Designing a nanobody against a Lentinula RlpA-like protein

The target is the RlpA-like protein double-psi beta-barrel domain-containing protein from Lentinula.

Target sequence: MFMFRTSSFNLVLLATLFCVLEHVASSPNSTSTFEDSAAPAVTTACTGVSPDPPDFLEGEQIGWNAGFYAPGLGACGIVNTDTDFIVAMTHIVFDAYPGYDGVDCNPICNRPIVVTSRIVQGKSVEVTVTDDCVACGNNEIQLSPAAFEQLADESEGLIDVSWSWAN

Starting nanobody, numbered sequentially along the chain: QVQLQESGGGLVQAGGSLRLSCAASGTTGNFAAAGWYRQAPGKEREFVATINDVGITYYADSVKGRFTISRDNAKNTVYLQMNSLKPEDTAVYYCAVARNPGGSFDYWGQGTQVTVSS

In silico complex, binder last:
Amino acid sequence: MFMFRTSSFNLVLLATLFCVLEHVASSPNSTSTFEDSAAPAVTTACTGVSPDPPDFLEGEQIGWNAGFYAPGLGACGIVNTDTDFIVAMTHIVFDAYPGYDGVDCNPICNRPIVVTSRIVQGKSVEVTVTDDCVACGNNEIQLSPAAFEQLADESEGLIDVSWSWAN
Amino acid sequence: QVQLQESGGGLVQAGGSLRLSCAASGTTGNFAAAGWYRQAPGKEREFVATINDVGITYYADSVKGRFTISRDNAKNTVYLQMNSLKPEDTAVYYCAVARNPGGSFDYWGQGTQVTVSS
């Protein structure tokens, strides 16, 4: 639809309806039962990053592990794909991030980190935190496939990494 | 198809205890994580507790020290022991599981009502 650039005035009204329908996601939210609510409650996508780098987890975080996963609608309200450069942060860090109230956008959202392989010297990737990893342990992250492939072949599964805030 | 069924909710006086159960059916594997969420009338669903496949737990500040999550993998069941209950704990409690080691919960239960009277 957007690629065709049809007549201006009628397109505006139709485009807003299409955007709302396409924003239907499978994220858990709101009061509906699983089977009775095909459309989950809308979560507004988080935009921008909070000011100043956090004092939380300063410096290089050594002794971590990274895997990969298939992104979708994440905890920051952003829909990501396998080709984006993003990370799901362990819920232990995500849920404890300073200023997070469990309801509004987490201040960790949209923050960039640099992830460095501890297996292959010289391999690093910059990724954006857009998601919460509910299955991760204390020192664990899950990368998008495109980001993981910068560090290792997917056949490795889980690799030793370090990371630091990029800003 | 994985289905989750909560039980053990009910009416309890403040200071009392309840134990919620969440039985999973339609699967033979361990979940990468399980959790409990709750929703009070007119409020957004909020996080309560999680437990991963190696037993690491995390709790919302509002329930730390009062609630305990546990899992029995042989029974594909997740528990929430709730002690020292307060009226503000009144909500529908939902269990959830994740089969994918990354990202968010894939399957949700129907919920069980917990009502704490003052």

All structures and outcomes here are computed rather than measured, with each substitution judged by how a model rates the predicted interface.

1. The first candidate, F105Y in the nanobody's CDR3, scores about level with the starting design. The substitution adds a hydroxyl to an aromatic ring, but the model places neither version on the target with confidence, so there are no reliable contacts to compare. The starting design remains the parent, the best design so far, on which the next candidate is built.

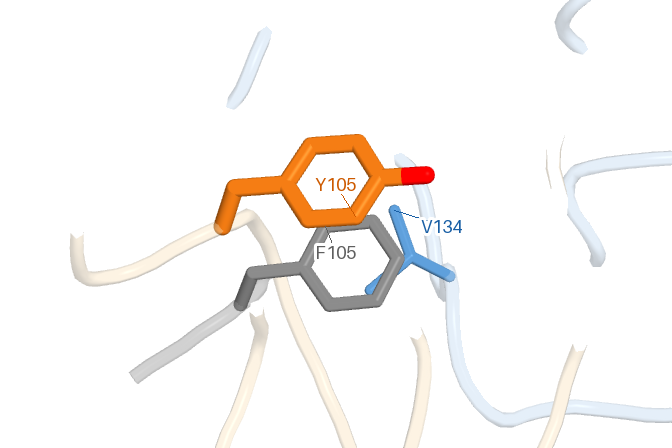
F105Y near target V134, with the old side chain in gray, the new one in orange and the target in blue. The close-ups each come from a single predicted structure, whose polar contacts are dashed; the text counts only contacts that most of the models share.

2. N52L, in CDR2, is predicted to weaken binding. It exchanges a polar amide for a hydrophobic side chain of similar size. With neither design convincingly docked, contacts cannot explain the decline, and N52 stays.

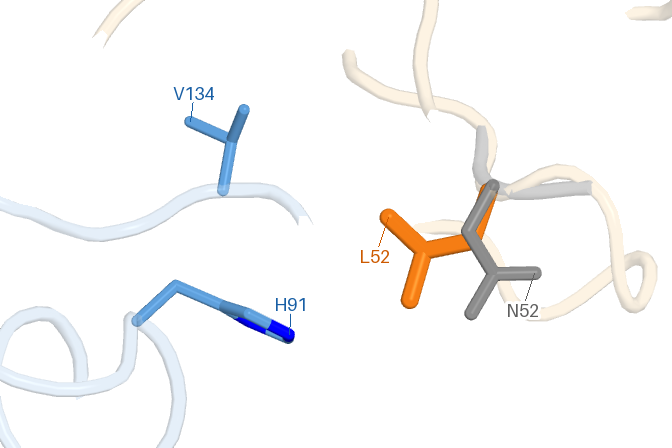
N52L, shown with target residues H91 and V134.

3. With A33V, in CDR1, predicted affinity is lower than the parent's. Valine adds bulk close to the backbone, but the binding mode is still too uncertain to say whether that is the cause. The substitution is dropped.

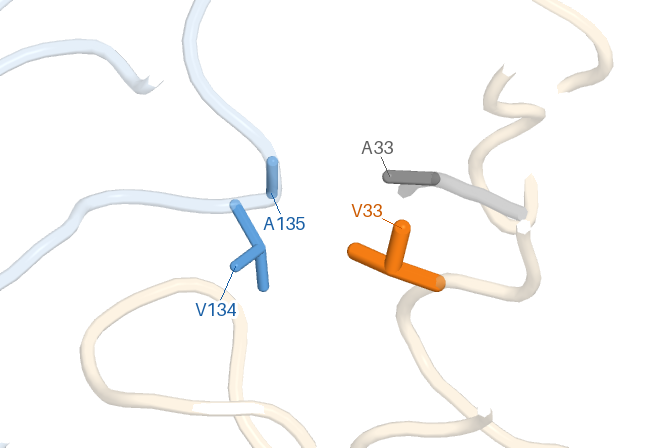
A33V, shown with target residues V134 and A135.

4. P101R, in CDR3, is predicted to strengthen binding. The nanobody now settles into a defined position, where its R101 rests against target A135, hydrogen bonds to that residue's backbone and forms a salt bridge with target E140. Arginine supplies charge and hydrogen bond donors, while removing proline frees the loop's backbone, and either could contribute. This candidate becomes the parent.

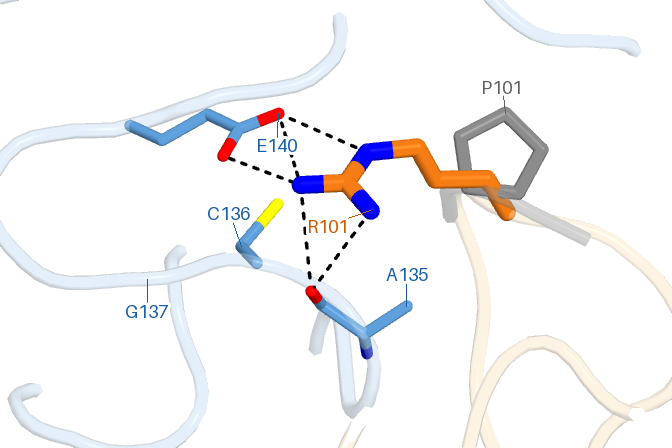
P101R, with A135, C136, G137 and E140 of the target.

5. T50Y, in CDR2, scores far below the new parent. The binder's T50 lies against target H91, whereas the tyrosine version has no dependable placement at all. A large ring probably cannot fit the space that suits a compact threonine, and T50 is retained.

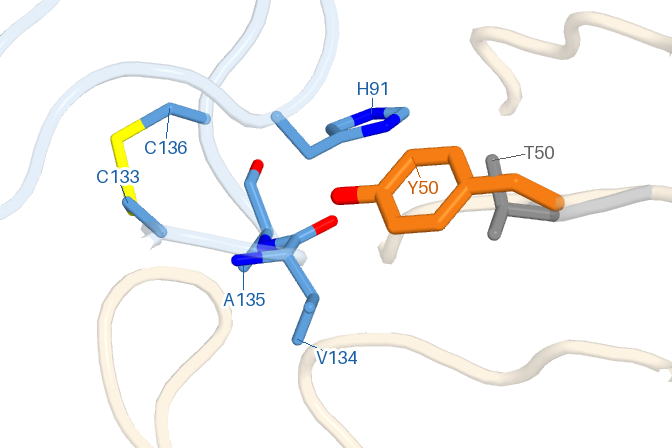
T50Y, with target H91 and the stretch from C133 to C136.

6. G103W, in CDR3, is predicted to be very harmful. In the parent, the backbone of G103 hydrogen bonds to the backbone of target V134. Such pairing needs a close approach, which tryptophan plausibly obstructs, and the model loses confidence in the complex. Glycine stays.

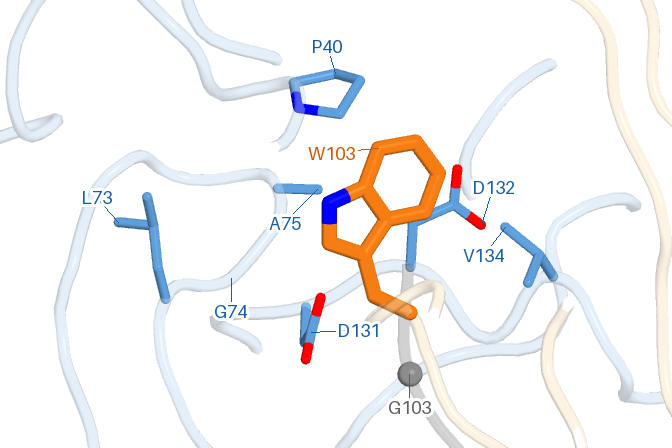
G103W among target residues including A75, D131, D132 and V134.

7. N52Q makes the nanobody much less likely to bind, by the model. The parent's N52 touches target A135 and hydrogen bonds to its backbone. Glutamine offers the same amide one methylene farther out, yet the docking becomes uncertain, suggesting that the amide's exact reach matters. The parent is unchanged.

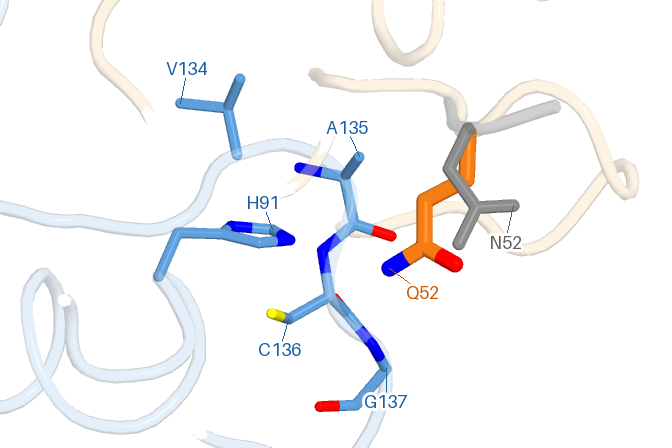
N52Q, with target H91 and residues V134 to G137.

8. N52L, now tested alongside R101, is predicted to weaken binding greatly. Leucine roughly matches asparagine in size, but its side chain cannot hydrogen bond to target A135, and no reliable complex emerges. Together with the glutamine result, this suggests that the position needs both asparagine's length and its polarity, and N52 is kept.

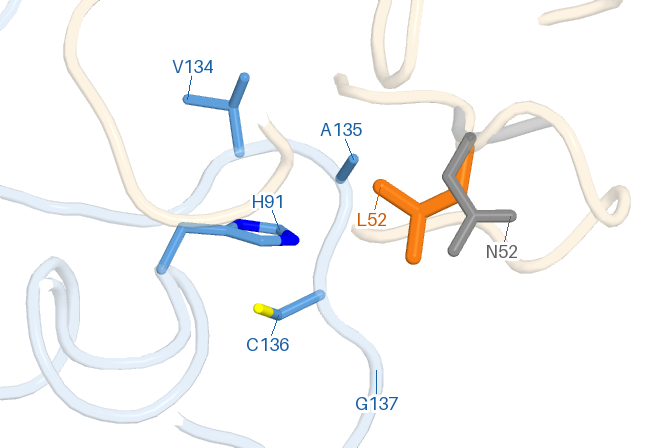
N52L, with target residues H91, V134, A135, C136 and G137.

9. Predicted affinity is far lower with R101I. Isoleucine's side chain can reproduce neither arginine's hydrogen bond to target A135 nor its salt bridge with target E140, and the nanobody's placement is again unresolved. Simply being rid of proline therefore seems insufficient, and arginine is carried forward.

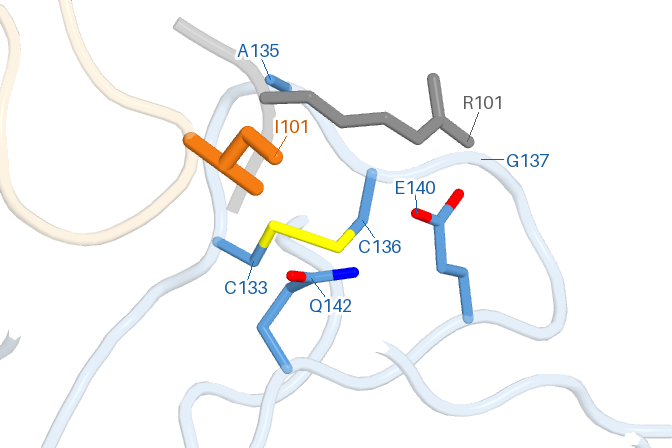
R101I, with target residues including A135, E140 and Q142.

10. G102V, in the binder's CDR3, is predicted to strengthen binding greatly. Glycine only grazes target Y69, A88, D131, D132, C133 and Q142, while valine nestles against Y69, C133 and Q142, apparently filling space that was empty. The nanobody also shifts on the target. Its framework Y37 gains packing and a hydrogen bond with target D95, and its R45 hydrogen bonds to the backbone of the target's own G102. In exchange, binder Y58 leaves target H91, binder S104 loses a hydrogen bond to target D131, and the salt bridge from R101 to target E140 breaks, so that bridge appears dispensable. This candidate becomes the parent.

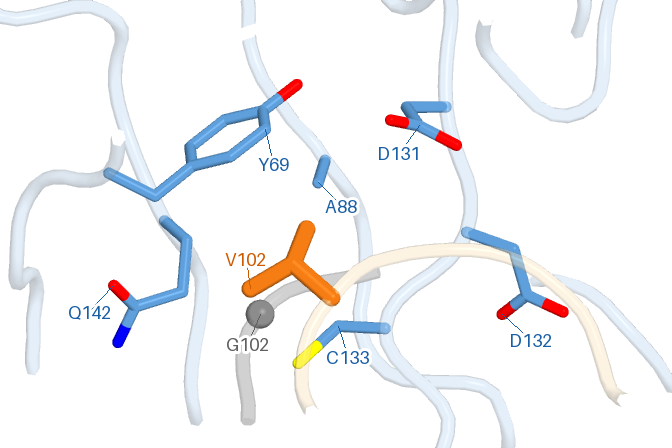
G102V, with target residues Y69, A88, D131, D132, C133 and Q142.

11. Y58D, in CDR2, scores below this parent. The tyrosine lies across target C136, G137 and N138, whereas aspartate contacts target I92 instead. Giving up the ring's packing and setting a charge beside a hydrophobic side chain is probably a poor exchange. The substitution is not kept.

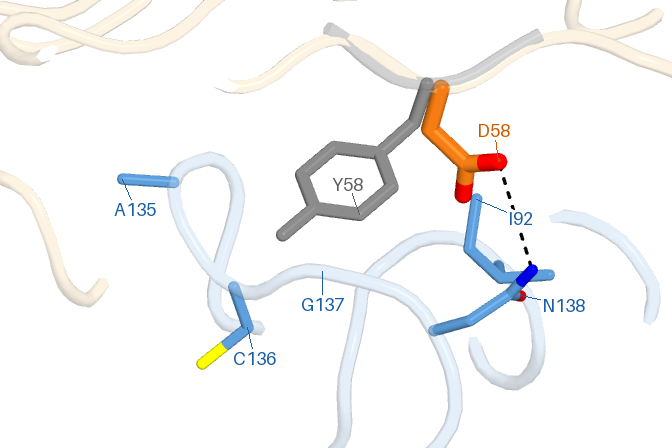
Y58D, with target I92 and residues A135 to N138.

12. S104N, in CDR3, is predicted to be strongly harmful. Serine only brushes target A75, D132 and V134, while asparagine sits more firmly against A75. Binder R101 gains a hydrogen bond to the backbone of target A135, but binder G103 loses its backbone bond to target V134. The larger residue may push the loop out of register, at a cost the added contacts cannot repay. Serine stays.

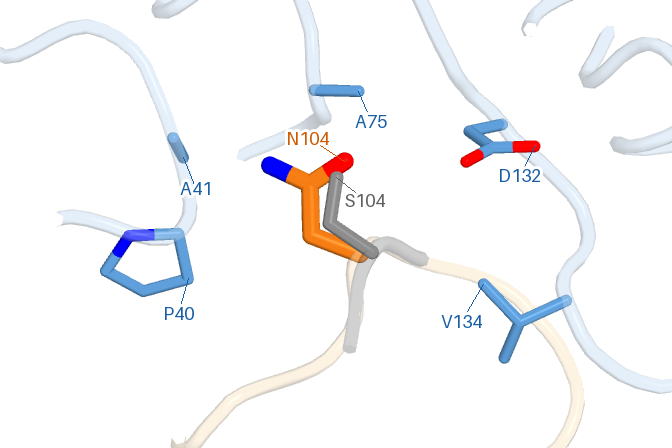
S104N, with target residues P40, A41, A75, D132 and V134.

13. Y58G gives a much lower predicted affinity. The ring's contacts with target C136, G137 and N138 disappear, leaving only a glancing touch on target I92. Binder A98 now meets target V134, but binder G103 loses its backbone bond there, and binder R45 no longer rests on target G102. Removing this side chain seems to unsettle the interface well beyond CDR2, and the parent stands.

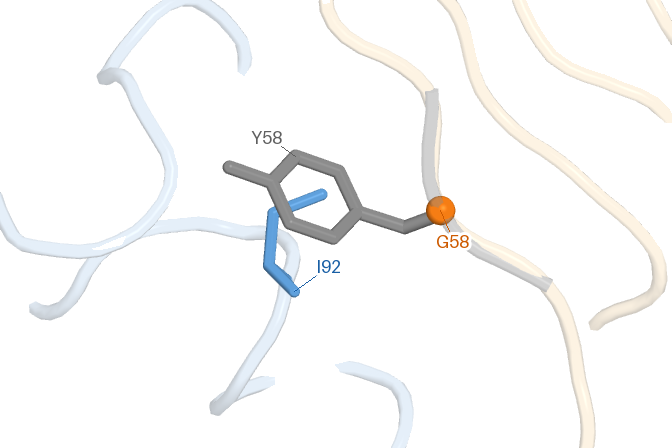
Y58G, shown with target residue I92.

14. The F105S candidate is far less likely to bind, according to the model. The parent's phenylalanine makes a hydrophobic contact with target V134, which small, polar serine presumably cannot replace, and no well-defined complex remains. The earlier neutral result with tyrosine is compatible with a need for a ring, though it comes from a design without a settled binding mode. F105 is retained.

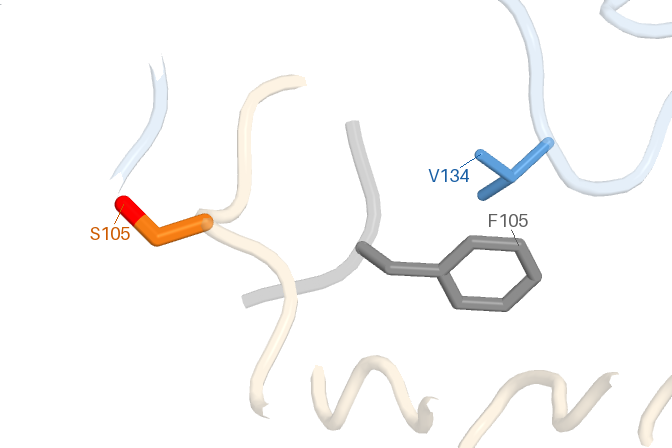
F105S, shown with target residue V134.

15. G103I scores far below the parent. Here the binder's G103 pairs through its backbone with both D132 and V134 of the target, and with isoleucine the model cannot place the nanobody reliably. As with tryptophan, the likely difficulty is added bulk or the loss of a backbone shape that glycine adopts easily. Glycine is kept, illustrating that a residue's identity can matter even when only its backbone makes contact.

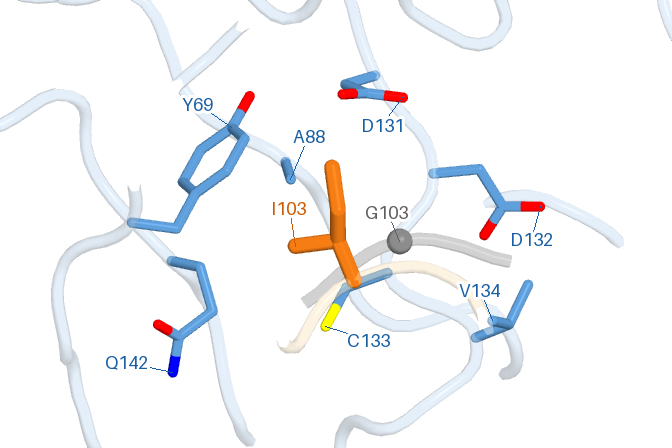
G103I, with target Y69, A88, Q142 and residues D131 to V134.

16. A33F is predicted to weaken binding severely. The binder's alanine tucks against target V134 and A135, and replacing its methyl with an aromatic side chain leaves the docking uncertain. Valine also scores below alanine in the starting design, so both results are consistent with a site that has little room to spare. A33 stays.

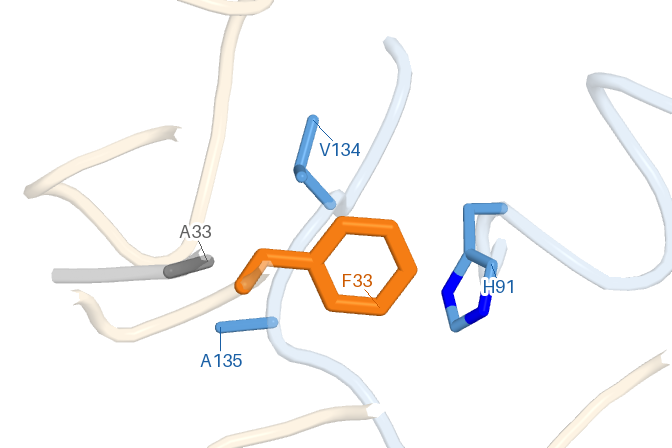
A33F, with target residues H91, V134 and A135.

17. With Y58T, predicted affinity is higher than the parent's. Threonine gives up tyrosine's contacts with target C136 and N138, keeps G137, and settles against H91 and I92, hydrogen bonding to H91. Its hydroxyl and methyl seem to suit this pairing of polar and hydrophobic neighbors in a way that aspartate and glycine do not. The gain comes despite binder R45 losing its packing against target G102 and binder R101 losing a backbone hydrogen bond with target V134. The substitution is kept.

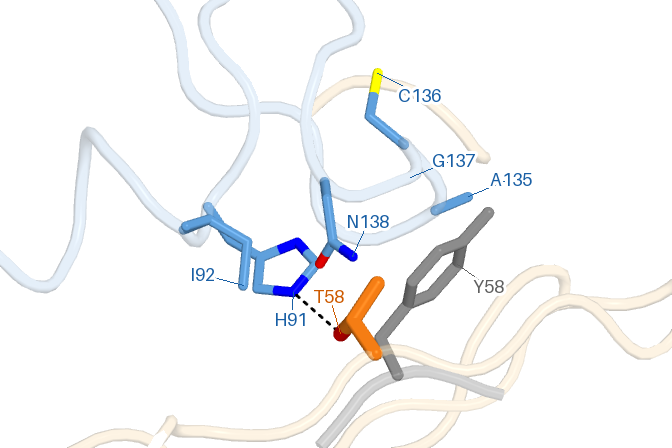
Y58T, with target H91, I92 and residues A135 to N138.

The best design overall combines P101R, G102V and Y58T. It scores far above the starting nanobody, and its interface is predicted with confidence.

Final sequence: QVQLQESGGGLVQAGGSLRLSCAASGTTGNFAAAGWYRQAPGKEREFVATINDVGITTYADSVKGRFTISRDNAKNTVYLQMNSLKPEDTAVYYCAVARNRVGSFDYWGQGTQVTVSS

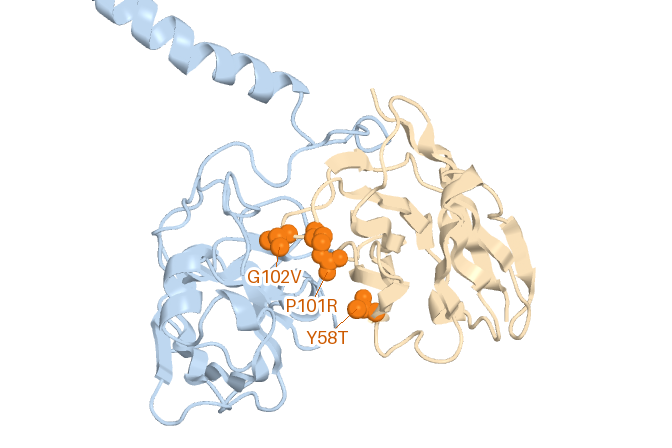
The whole final complex, with the target in pale blue, the binder in pale orange and the side chains that differ from the start as orange spheres.

Against this target, the predictions favor a binder that fits closely around target residues D132 to A135. In CDR3, that means a compact hydrophobic valine at 102 against target Y69, C133 and Q142, glycine at 103 for backbone pairing with target D132 and V134, and an aromatic ring at 105 over V134. Arginine is preferred to proline or isoleucine at 101, where it contacts target A135 even without its salt bridge. A small alanine at binder position 33 and asparagine's short amide at 52 complete the fit around A135.

A second patch centers on target H91, I92 and D95. Here the predictions favor small hydroxyl-bearing threonines at binder positions 50 and 58, each hydrogen bonding to H91. The framework also takes part, with F47 against this patch, Y37 bonded to target D95, E44 and R45 meeting target D101 and G102, and Q110 on target F34, although no candidate tests those positions.

The predictions argue against adding bulk at binder positions 33, 50, 103 or 104, lengthening or removing the amide at 52, trading the ring at 105 for a small polar group, and placing aspartate or glycine at 58. They reward extra size where the modelled interface appears to leave room for it, as at 102, provided the neighboring backbone hydrogen bonds survive.